# Designing a minibinder for SecB

The surface covered by this 67-residue minibinder includes an exposed strand edge, a neighboring helix, and loops bearing both hydrophobic and charged side chains. It belongs to the preprotein translocase subunit SecB from an unclassified Massilimicrobiota.

Target sequence: MSDLVFKGFQIKKIDFQFIDEGKDNASIGYKIEKISDYSYELFLELEFIDSDRNDEKILKLCVQISGLFDFVGDDRENLEIEQIEEIVKINGSAILFPYIRALIQNITSYDTSREIIMLPAINITEVIREIDKNNQMHSKEDKID

Starting binder: EEFEFVSVRVDGSSIEVTVNGEPVSSAALPRILAELAYALFSSRRGDEDAIEAIERLLAELEEEAEQ

Modelled complex:
Amino acid sequence: MSDLVFKGFQIKKIDFQFIDEGKDNASIGYKIEKISDYSYELFLELEFIDSDRNDEKILKLCVQISGLFDFVGDDRENLEIEQIEEIVKINGSAILFPYIRALIQNITSYDTSREIIMLPAINITEVIREIDKNNQMHSKEDKID
Amino acid sequence: EEFEFVSVRVDGSSIEVTVNGEPVSSAALPRILAELAYALFSSRRGDEDAIEAIERLLAELEEEAEQ
């Protein structure tokens, strides 16, 4: 039996600033890094630019977090690296996303001159799966010759 | 090693979604990304034209799923 164990959470970056120019944008990013055979760090990043406010400064907010995950259990040796990475990516992101969502809401709640950014509960695992599908489609098209 | 990104940019009533910098056609746009854009603009009093465009896209995706 093998399990994914969440070992710790880190804030990597909080960048809250007002800028003069920008277009409305939202970006969600992820990255996975192998620390050792069964230990991984999963990063999530959200960037938000709000440029639609009349006579108000444009907010640029970027938050990056990471989670440390260990894959444990006697049966873990039966898994391929790609399977382990998929488990970390999918299950780990479901663990991390509520944290970054809460950070966005908490950070923006302290500025009473602007409305709070309240992200809905987004199915981050479906977002990641769609990114993977899109990458696979592009890889197939690139290998036509 | 490198971040994988999805970005949604709105310019007036125009919506552009990219994955790792490459545009995604509206026909292949995942619903979850359109829902993200909607949440962003509806919660922040975004451009009404952009919100209507996102709502139309979500409605079209719903129709296709029911077929």
């Amino acid at each position: 039996m093998s399990d994914l164990v969440f070992k710790g959470f880190q804030i990597k970056k909080i960048d809250f600033q007002f800028i003069d120019e920008g277009k409305d944008n939202a970006s969600i990013g992820y990255k996975i890094e192998k620390i050792s055979d069964y230990s991984y760090e999963l990063f999530l990043e959200l960037e938000f630019i709000d440029s639609d406010r009349n006579d108000e400064k444009i907010l640029k907010l970027c938050v990056q977090i990471s989670g440390l995950f260990d894959f444990v259990g006697d049966d873990r040796e039966n898994l391929e690296i790609e399977q382990i990475e998929e488990i970390v990516k999918i299950n780990g992101s479901a663990i991390l996303f509520p944290y970054i969502r809460a950070l966005i809401q908490n950070i923006t709640s302290y500025d009473t001159s602007r409305e709070i950014i309240m992200l809905p509960a987004i199915n981050i695992t479906e977002v990641i799966r769609e990114i993977d599908k899109n990458n696979q489609m592009h890889s197939k098209e690139d290998k036509i010759d | 090693e490198e971040f994988e990104f999805v970005s949604v940019r709105v310019d007036g009533s125009s919506i552009e979604v990219t994955v790792n910098g490459e545009p995604v056609s509206s026909a292949a746009l995942p619903r979850i990304l359109a829902e993200l854009a909607y949440a962003l603009f509806s919660s922040r009093r975004g451009d009404e034209d952009a919100i209507e465009a996102i709502e139309r896209l979500l409605a079209e995706l719903e129709e296709e799923a029911e077929q």

The binder's first strand pairs with SecB residues 24 to 30, while its first helix lies against SecB I28, F48, P120 and I122. All structures here are computed, and each effect on binding comes from a calculation rather than an experiment.

Each candidate is made from the running best, initially the starting binder, and compared with it. Changes always refer to the binder, and target residues are marked as SecB's.

## Candidate 1

Problem: What does E4Q + D47N do? E4 pairs its backbone with SecB Y30 and hydrogen-bonds to SecB N135, while D47 has no lasting contact.

Solution: Computed binding goes up, making this the running best. Q4 keeps the same contacts, and N47 only grazes SecB D24. The contacts explain little, though shedding two negative charges may help against an acidic target.

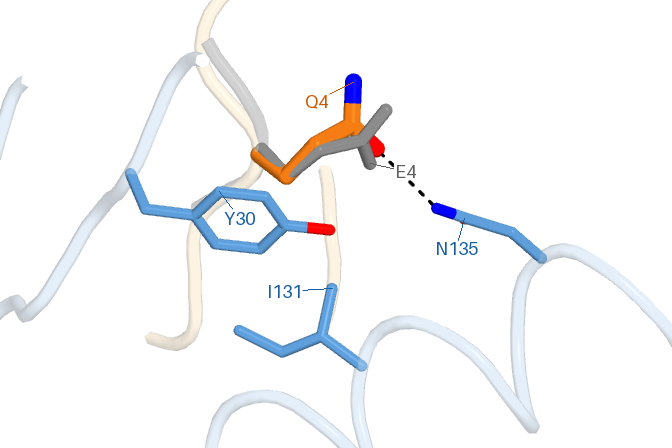
E4Q with SecB Y30, I131 and N135; in close-ups the old side chain is gray, the new one orange and target residues blue. Each close-up shows one of several predicted models, with close polar atoms joined by dashes; only those that persist from model to model count as bonds in the text.

## Candidate 2

Problem: F41 rests against SecB D24, N25 and A26, and R45 forms a salt bridge with SecB E115. How does F41Y + R45P fare?

Solution: The calculation favors the pair, and both changes are kept. Y41 hydrogen-bonds to the backbone of SecB N25 and A26, while P45 gives up the salt bridge and meets SecB R53. Tyrosine's hydroxyl plausibly suits this polar rim, and proline may stiffen the loop.

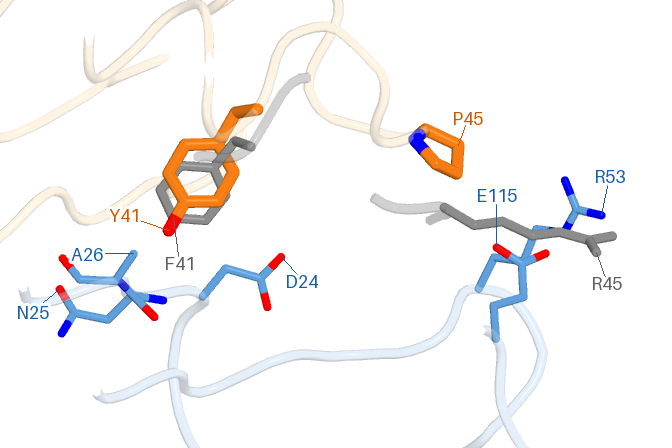
F41Y and R45P with SecB D24, N25, A26, R53 and E115.

## Candidate 3

Problem: E2 skims SecB Y30 and K31, and A39 sits against SecB P120. What follows from E2Y + A39G?

Solution: Computed binding goes down, so the running best stands. Y2 remains peripheral, and G39 hardly reaches SecB P120. Glycine removes a contacting methyl group and tends to loosen helices, either of which could matter.

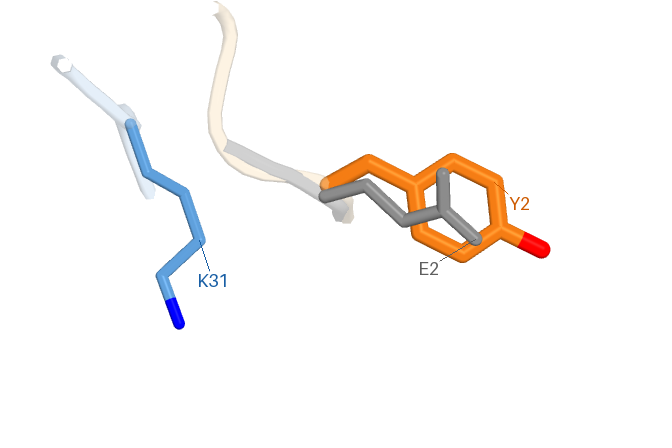
E2Y with SecB K31.

## Candidate 4

Problem: What is the effect of E2D + F3N? E2 is peripheral, and F3 lies across SecB G29, Y30, K31, F43, E45 and Q64.

Solution: The pair is predicted to be deleterious and is dropped. D2 stays marginal, and N3 offers just a hydrogen bond to the SecB Y30 backbone. That probably cannot replace the broad coverage of an aromatic ring.

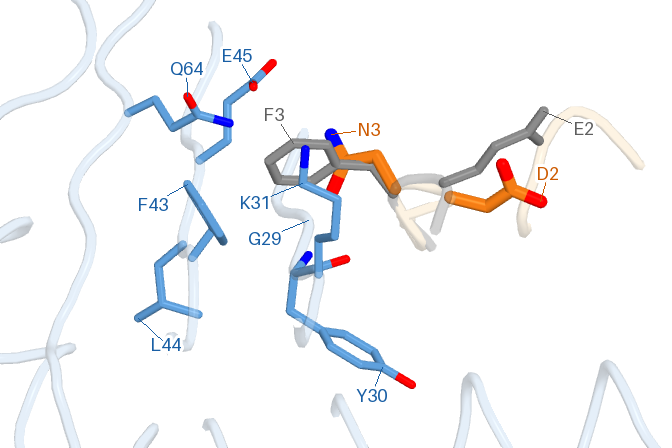
F3N and E2D with SecB G29, Y30, K31, F43, L44, E45 and Q64.

## Candidate 5

Problem: I32 touches SecB E126, V127 and E130, and L36 touches SecB I28, I122 and V127. S43 and E48 have no steady partners. How does I32L + L36F + S43Q + E48P compare?

Solution: By the model it is more likely to bind, and it becomes the running best. F36 reaches SecB I28, L46, L119, P120 and I122, apparently filling a hydrophobic hollow. Q43 hydrogen-bonds to the SecB M118 backbone, P48 meets SecB R53, and L32 stays on SecB E126 and V127. No single change can claim the gain.

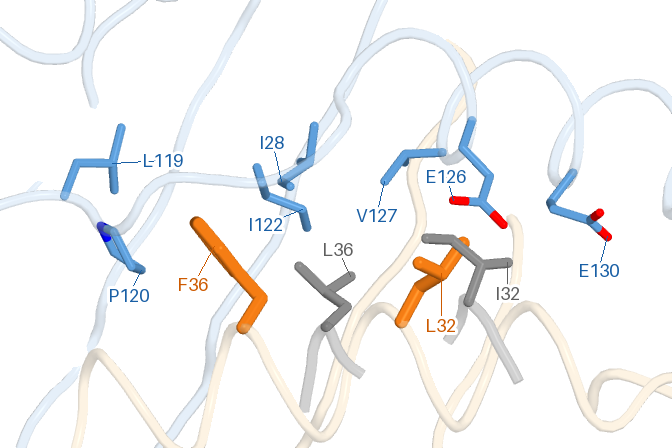
L36F and I32L with SecB I28, L119, P120, I122, E126, V127 and E130.

## Candidate 6

Problem: Q4 contacts SecB Y30 and N135, F36 occupies the hollow, and N47 now hydrogen-bonds to SecB D24, D50 and the S51 backbone. What does Q4E + F36L + N47D do?

Solution: Computed binding falls sharply, and the reversions are discarded. E4 keeps its contacts, but L36 reaches only SecB I28 and I122, and D47 loses the hydrogen bonds. An underfilled hollow and a carboxylate near two SecB aspartates are both plausible causes.

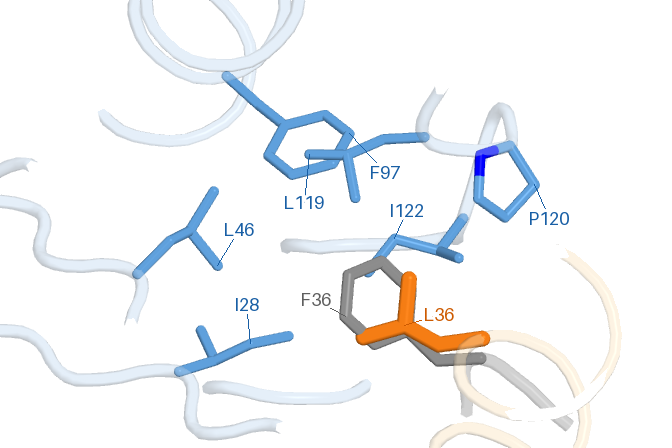
F36L with SecB I28, L46, F97, L119, P120 and I122.

## Candidate 7

Problem: V19 touches SecB N134, and A39 touches SecB P120. Is V19L + A39R favored or disfavored?

Solution: The calculation disfavors it, and neither change is kept. L19 adds SecB I131, and R39 hydrogen-bonds to the SecB A121 backbone. However, binder L40 loses SecB L119, and binder G46 loses its backbone bond to SecB R53. Bulky arginine may shift the helix end and its loop.

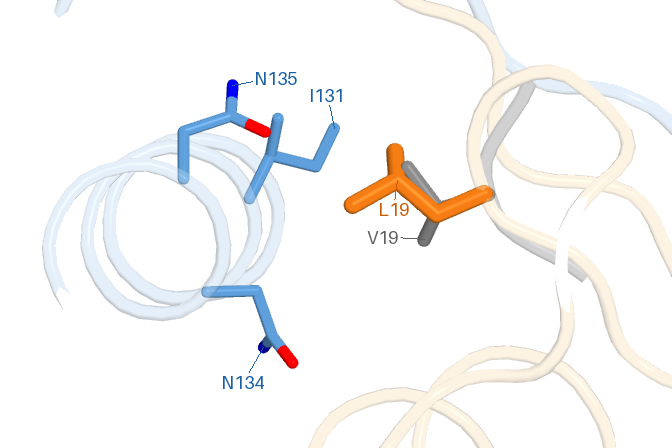
V19L with SecB I131, N134 and N135.

## Candidate 8

Problem: V19 touches SecB N134, E22 has no regular partner, and S25 hydrogen-bonds to SecB H138. What happens with V19L + E22R + S25P?

Solution: The set is predicted to be neutral, leaving the running best in place. L19 again reaches SecB I131, R22 forms a salt bridge with SecB D142, and P25 meets SecB N134, M137 and H138. Contacts near the target's possibly mobile tail may be worth little.

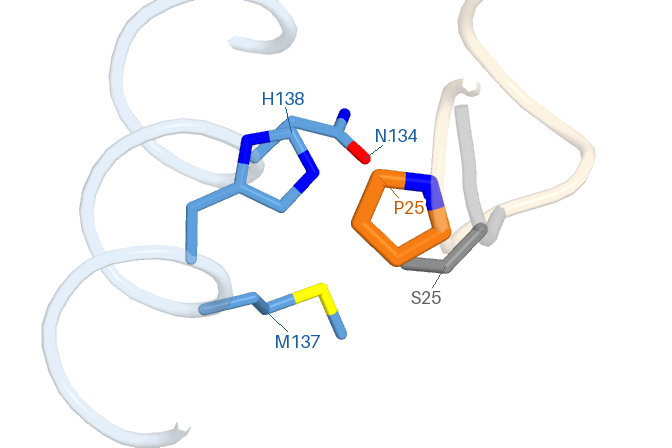
S25P with SecB N134, M137 and H138.

## Candidate 9

Problem: E1 brushes SecB K31, I32 and E33, V19 touches SecB N134, and L33 touches SecB V127. How does E1S + V19L + L33M fare?

Solution: Computed binding rises, giving a new running best. S1 hydrogen-bonds to the SecB I32 backbone, L19 adds SecB I131, and flexible M33 reaches SecB I28. Better hydrophobic fit and the extra bond may both contribute. V19L has now accompanied three different outcomes, so its own value is unclear.

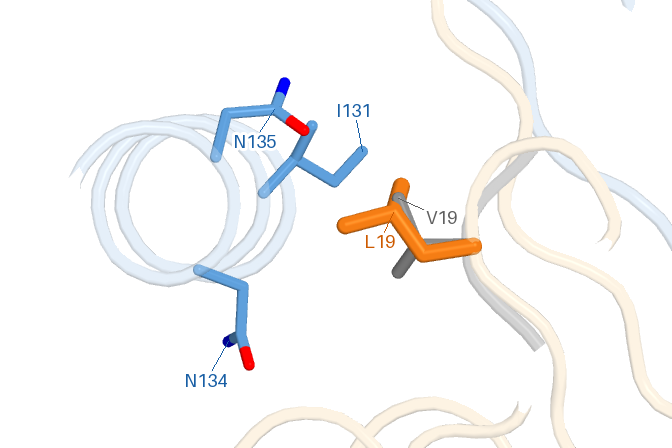
V19L with SecB I131, N134 and N135.

## Candidate 10

Problem: Neither E22 nor D49 holds a steady contact with SecB. What does E22R + D49E do?

Solution: Computed binding is about unchanged, and the pair is not adopted. R22 touches SecB H138, while E49 finds no partner. Both positions seem to lie outside the core interface.

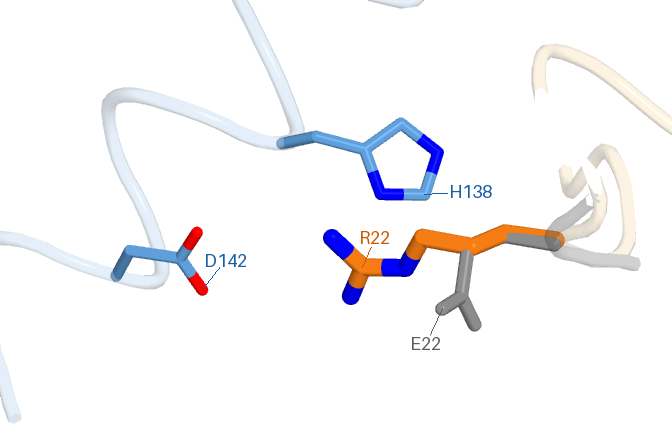
E22R with SecB H138 and D142.

## Candidate 11

Problem: V6 and V8 pair their backbones with SecB I28 and A26, and V6 also touches SecB I131. N20 grazes SecB N135, and L32 lies on SecB E126, V127 and E130. What comes of V6Y + V8T + N20S + L32W?

Solution: The model finds this candidate much less likely to bind, and it is set aside. No reliable bound arrangement emerges, so new contacts cannot be described. The two large rings might crowd the SecB helix, but that is conjecture.

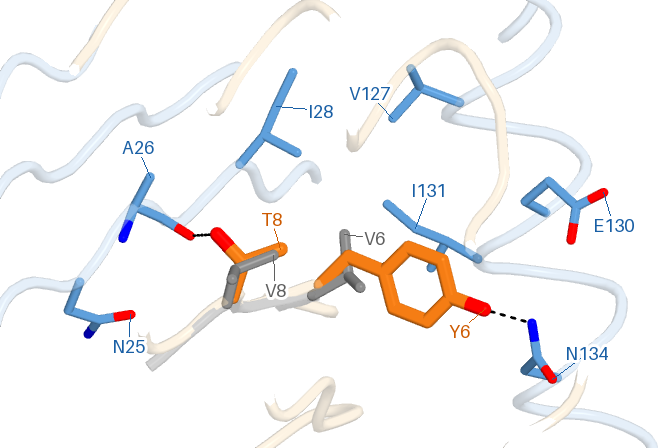
V6Y and V8T with SecB N25, A26, I28, V127, E130, I131 and N134.

## Candidate 12

Problem: F3 covers SecB G29, Y30, K31, F43 and Q64, and V8 pairs with SecB A26. What is predicted for F3R + V8L?

Solution: The calculation disfavors the pair, so the running best stays. L8 preserves the backbone pairing. R3 touches SecB K31 and forms a salt bridge with SecB E45, but leaves the rest of the patch, a trade that probably costs more than it returns.

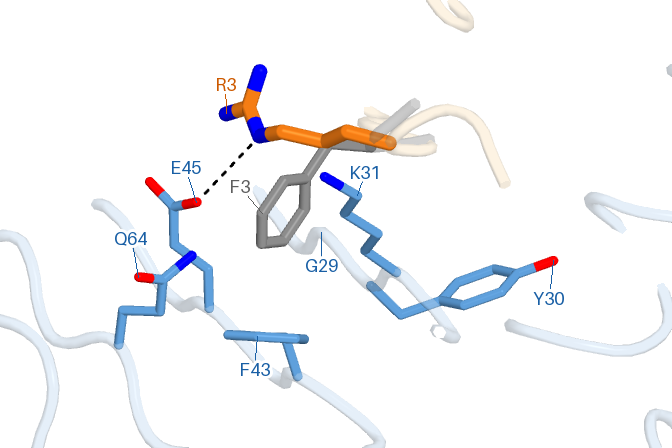
F3R with SecB G29, Y30, K31, F43, E45 and Q64.

## Candidate 13

Problem: F5 lies over SecB G29 and E45, while S25 currently has no stable contact. How does F5I + S25P compare?

Solution: Computed binding drops, and both changes are discarded. P25 touches SecB M137, but I5 only skims SecB S27, I28 and G29, and binder Y41 and R44 lose SecB F48. Glycine leaves open space on the SecB strand, which a flat ring may cover better than isoleucine does.

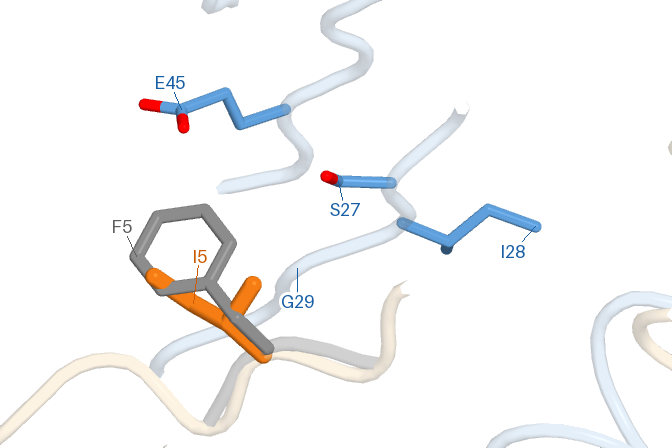
F5I with SecB S27, I28, G29 and E45.

## Candidate 14

Problem: With F5 on SecB G29 and E45, and D49 lacking a partner, what does F5I + D49E do?

Solution: This pair is predicted to be deleterious and is not kept. I5 again makes only faint contact, and E49 has no steady contact. Since S25P and D49E each appeared in neutral candidates, F5I is the likeliest cause of both declines.

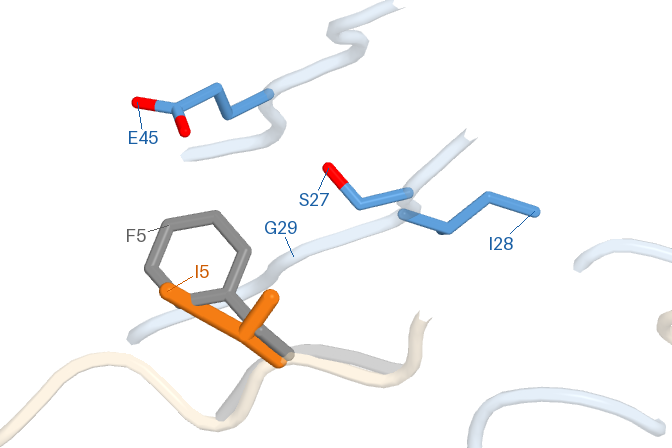
F5I with SecB S27, I28, G29 and E45.

## Candidate 15

Problem: Q4 touches SecB Y30 and I131 and hydrogen-bonds to SecB N135. Y41 contacts SecB D24, F48 and D50 and bonds to the backbone of SecB N25 and I49. What follows from Q4L + Y41R?

Solution: The calculation strongly disfavors it, and the running best holds. L4 keeps the strand pairing but loses the bond to SecB N135. R41 gains salt bridges with SecB D24 and D50 while losing the backbone bonds and SecB F48. Charge pairing apparently cannot make up for these losses.

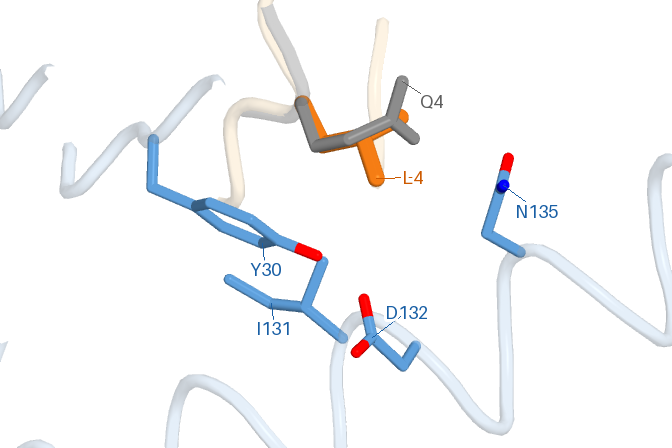
Q4L with SecB Y30, I131, D132 and N135.

## Candidate 16

Problem: F3 covers the patch around SecB G29 and F43, and L19 touches SecB I131 and N134. Q43 and G46 hydrogen-bond to the backbone of SecB M118 and R53, respectively. How does F3Q + L19F + Q43L + G46L fare?

Solution: Computed binding goes down steeply, and none of the changes is kept. Q3 hydrogen-bonds to SecB E45 and Q64 but leaves SecB G29 and F43, while F19 meets SecB I131 and N135. L43 and L46 lose their hydrogen bonds and scarcely reach the target. The damage is probably shared, and the loop may need glycine's flexibility.

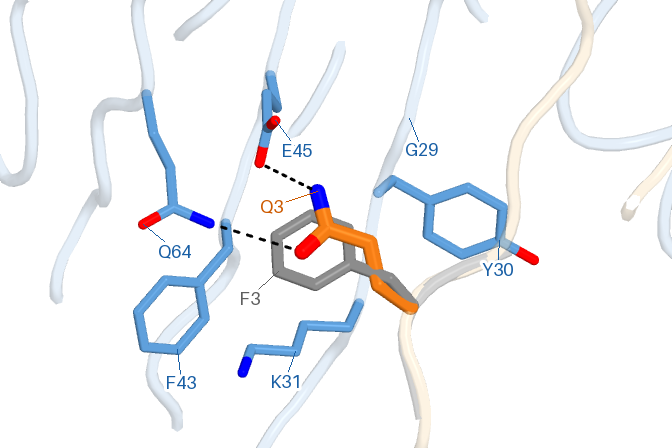
F3Q with SecB G29, Y30, K31, F43, E45 and Q64.

## What the predictions favor

The overall best is candidate 9, which combines the changes of candidates 1, 2, 5 and 9. Its computed binding is far above that of the start, and its interface is modelled with confidence.

Final binder: SEFQFVSVRVDGSSIEVTLNGEPVSSAALPRLMAEFAYALYSQRPGNPDAIEAIERLLAELEEEAEQ

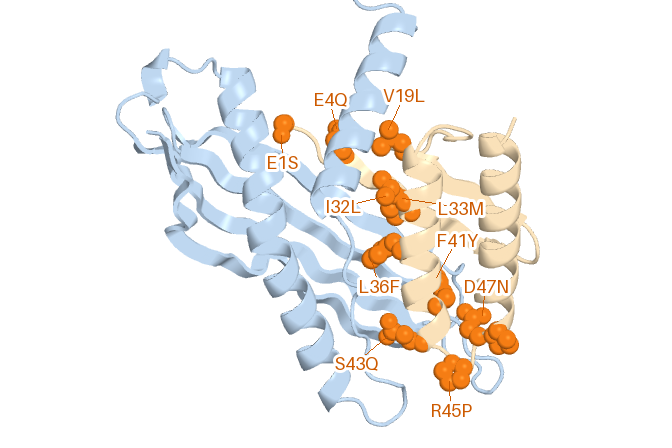
The whole final complex, with SecB pale blue, the binder pale orange and side chains that differ from the start as orange spheres.

Because changes came in groups, preferences at single positions are inferences. The predictions favor a strand whose positions 4, 6, 8 and 10 pair with SecB Y30, I28, A26 and D24, with aromatic rings at 3 and 5 covering the patch around SecB G29. On the helix, they favor phenylalanine at 36 in the hollow by SecB L46 and I122, flanked by aliphatic side chains at 32, 33 and 40 and a small alanine at 39.

At the polar rim, the favored design uses uncharged hydrogen-bonding side chains: binder Q4, Y41, Q43 and N47. Binder R44 pairs with SecB D50, and binder G46 bonds to the SecB R53 backbone. Positions 22, 25 and 49 appear to offer little.

The predictions argue against trading the interface rings for polar or smaller side chains, even to gain a salt bridge. They also caution against an acid at 47, glycine or arginine at 39, leucine at 43 and 46 and, less certainly, large rings at 6 and 32.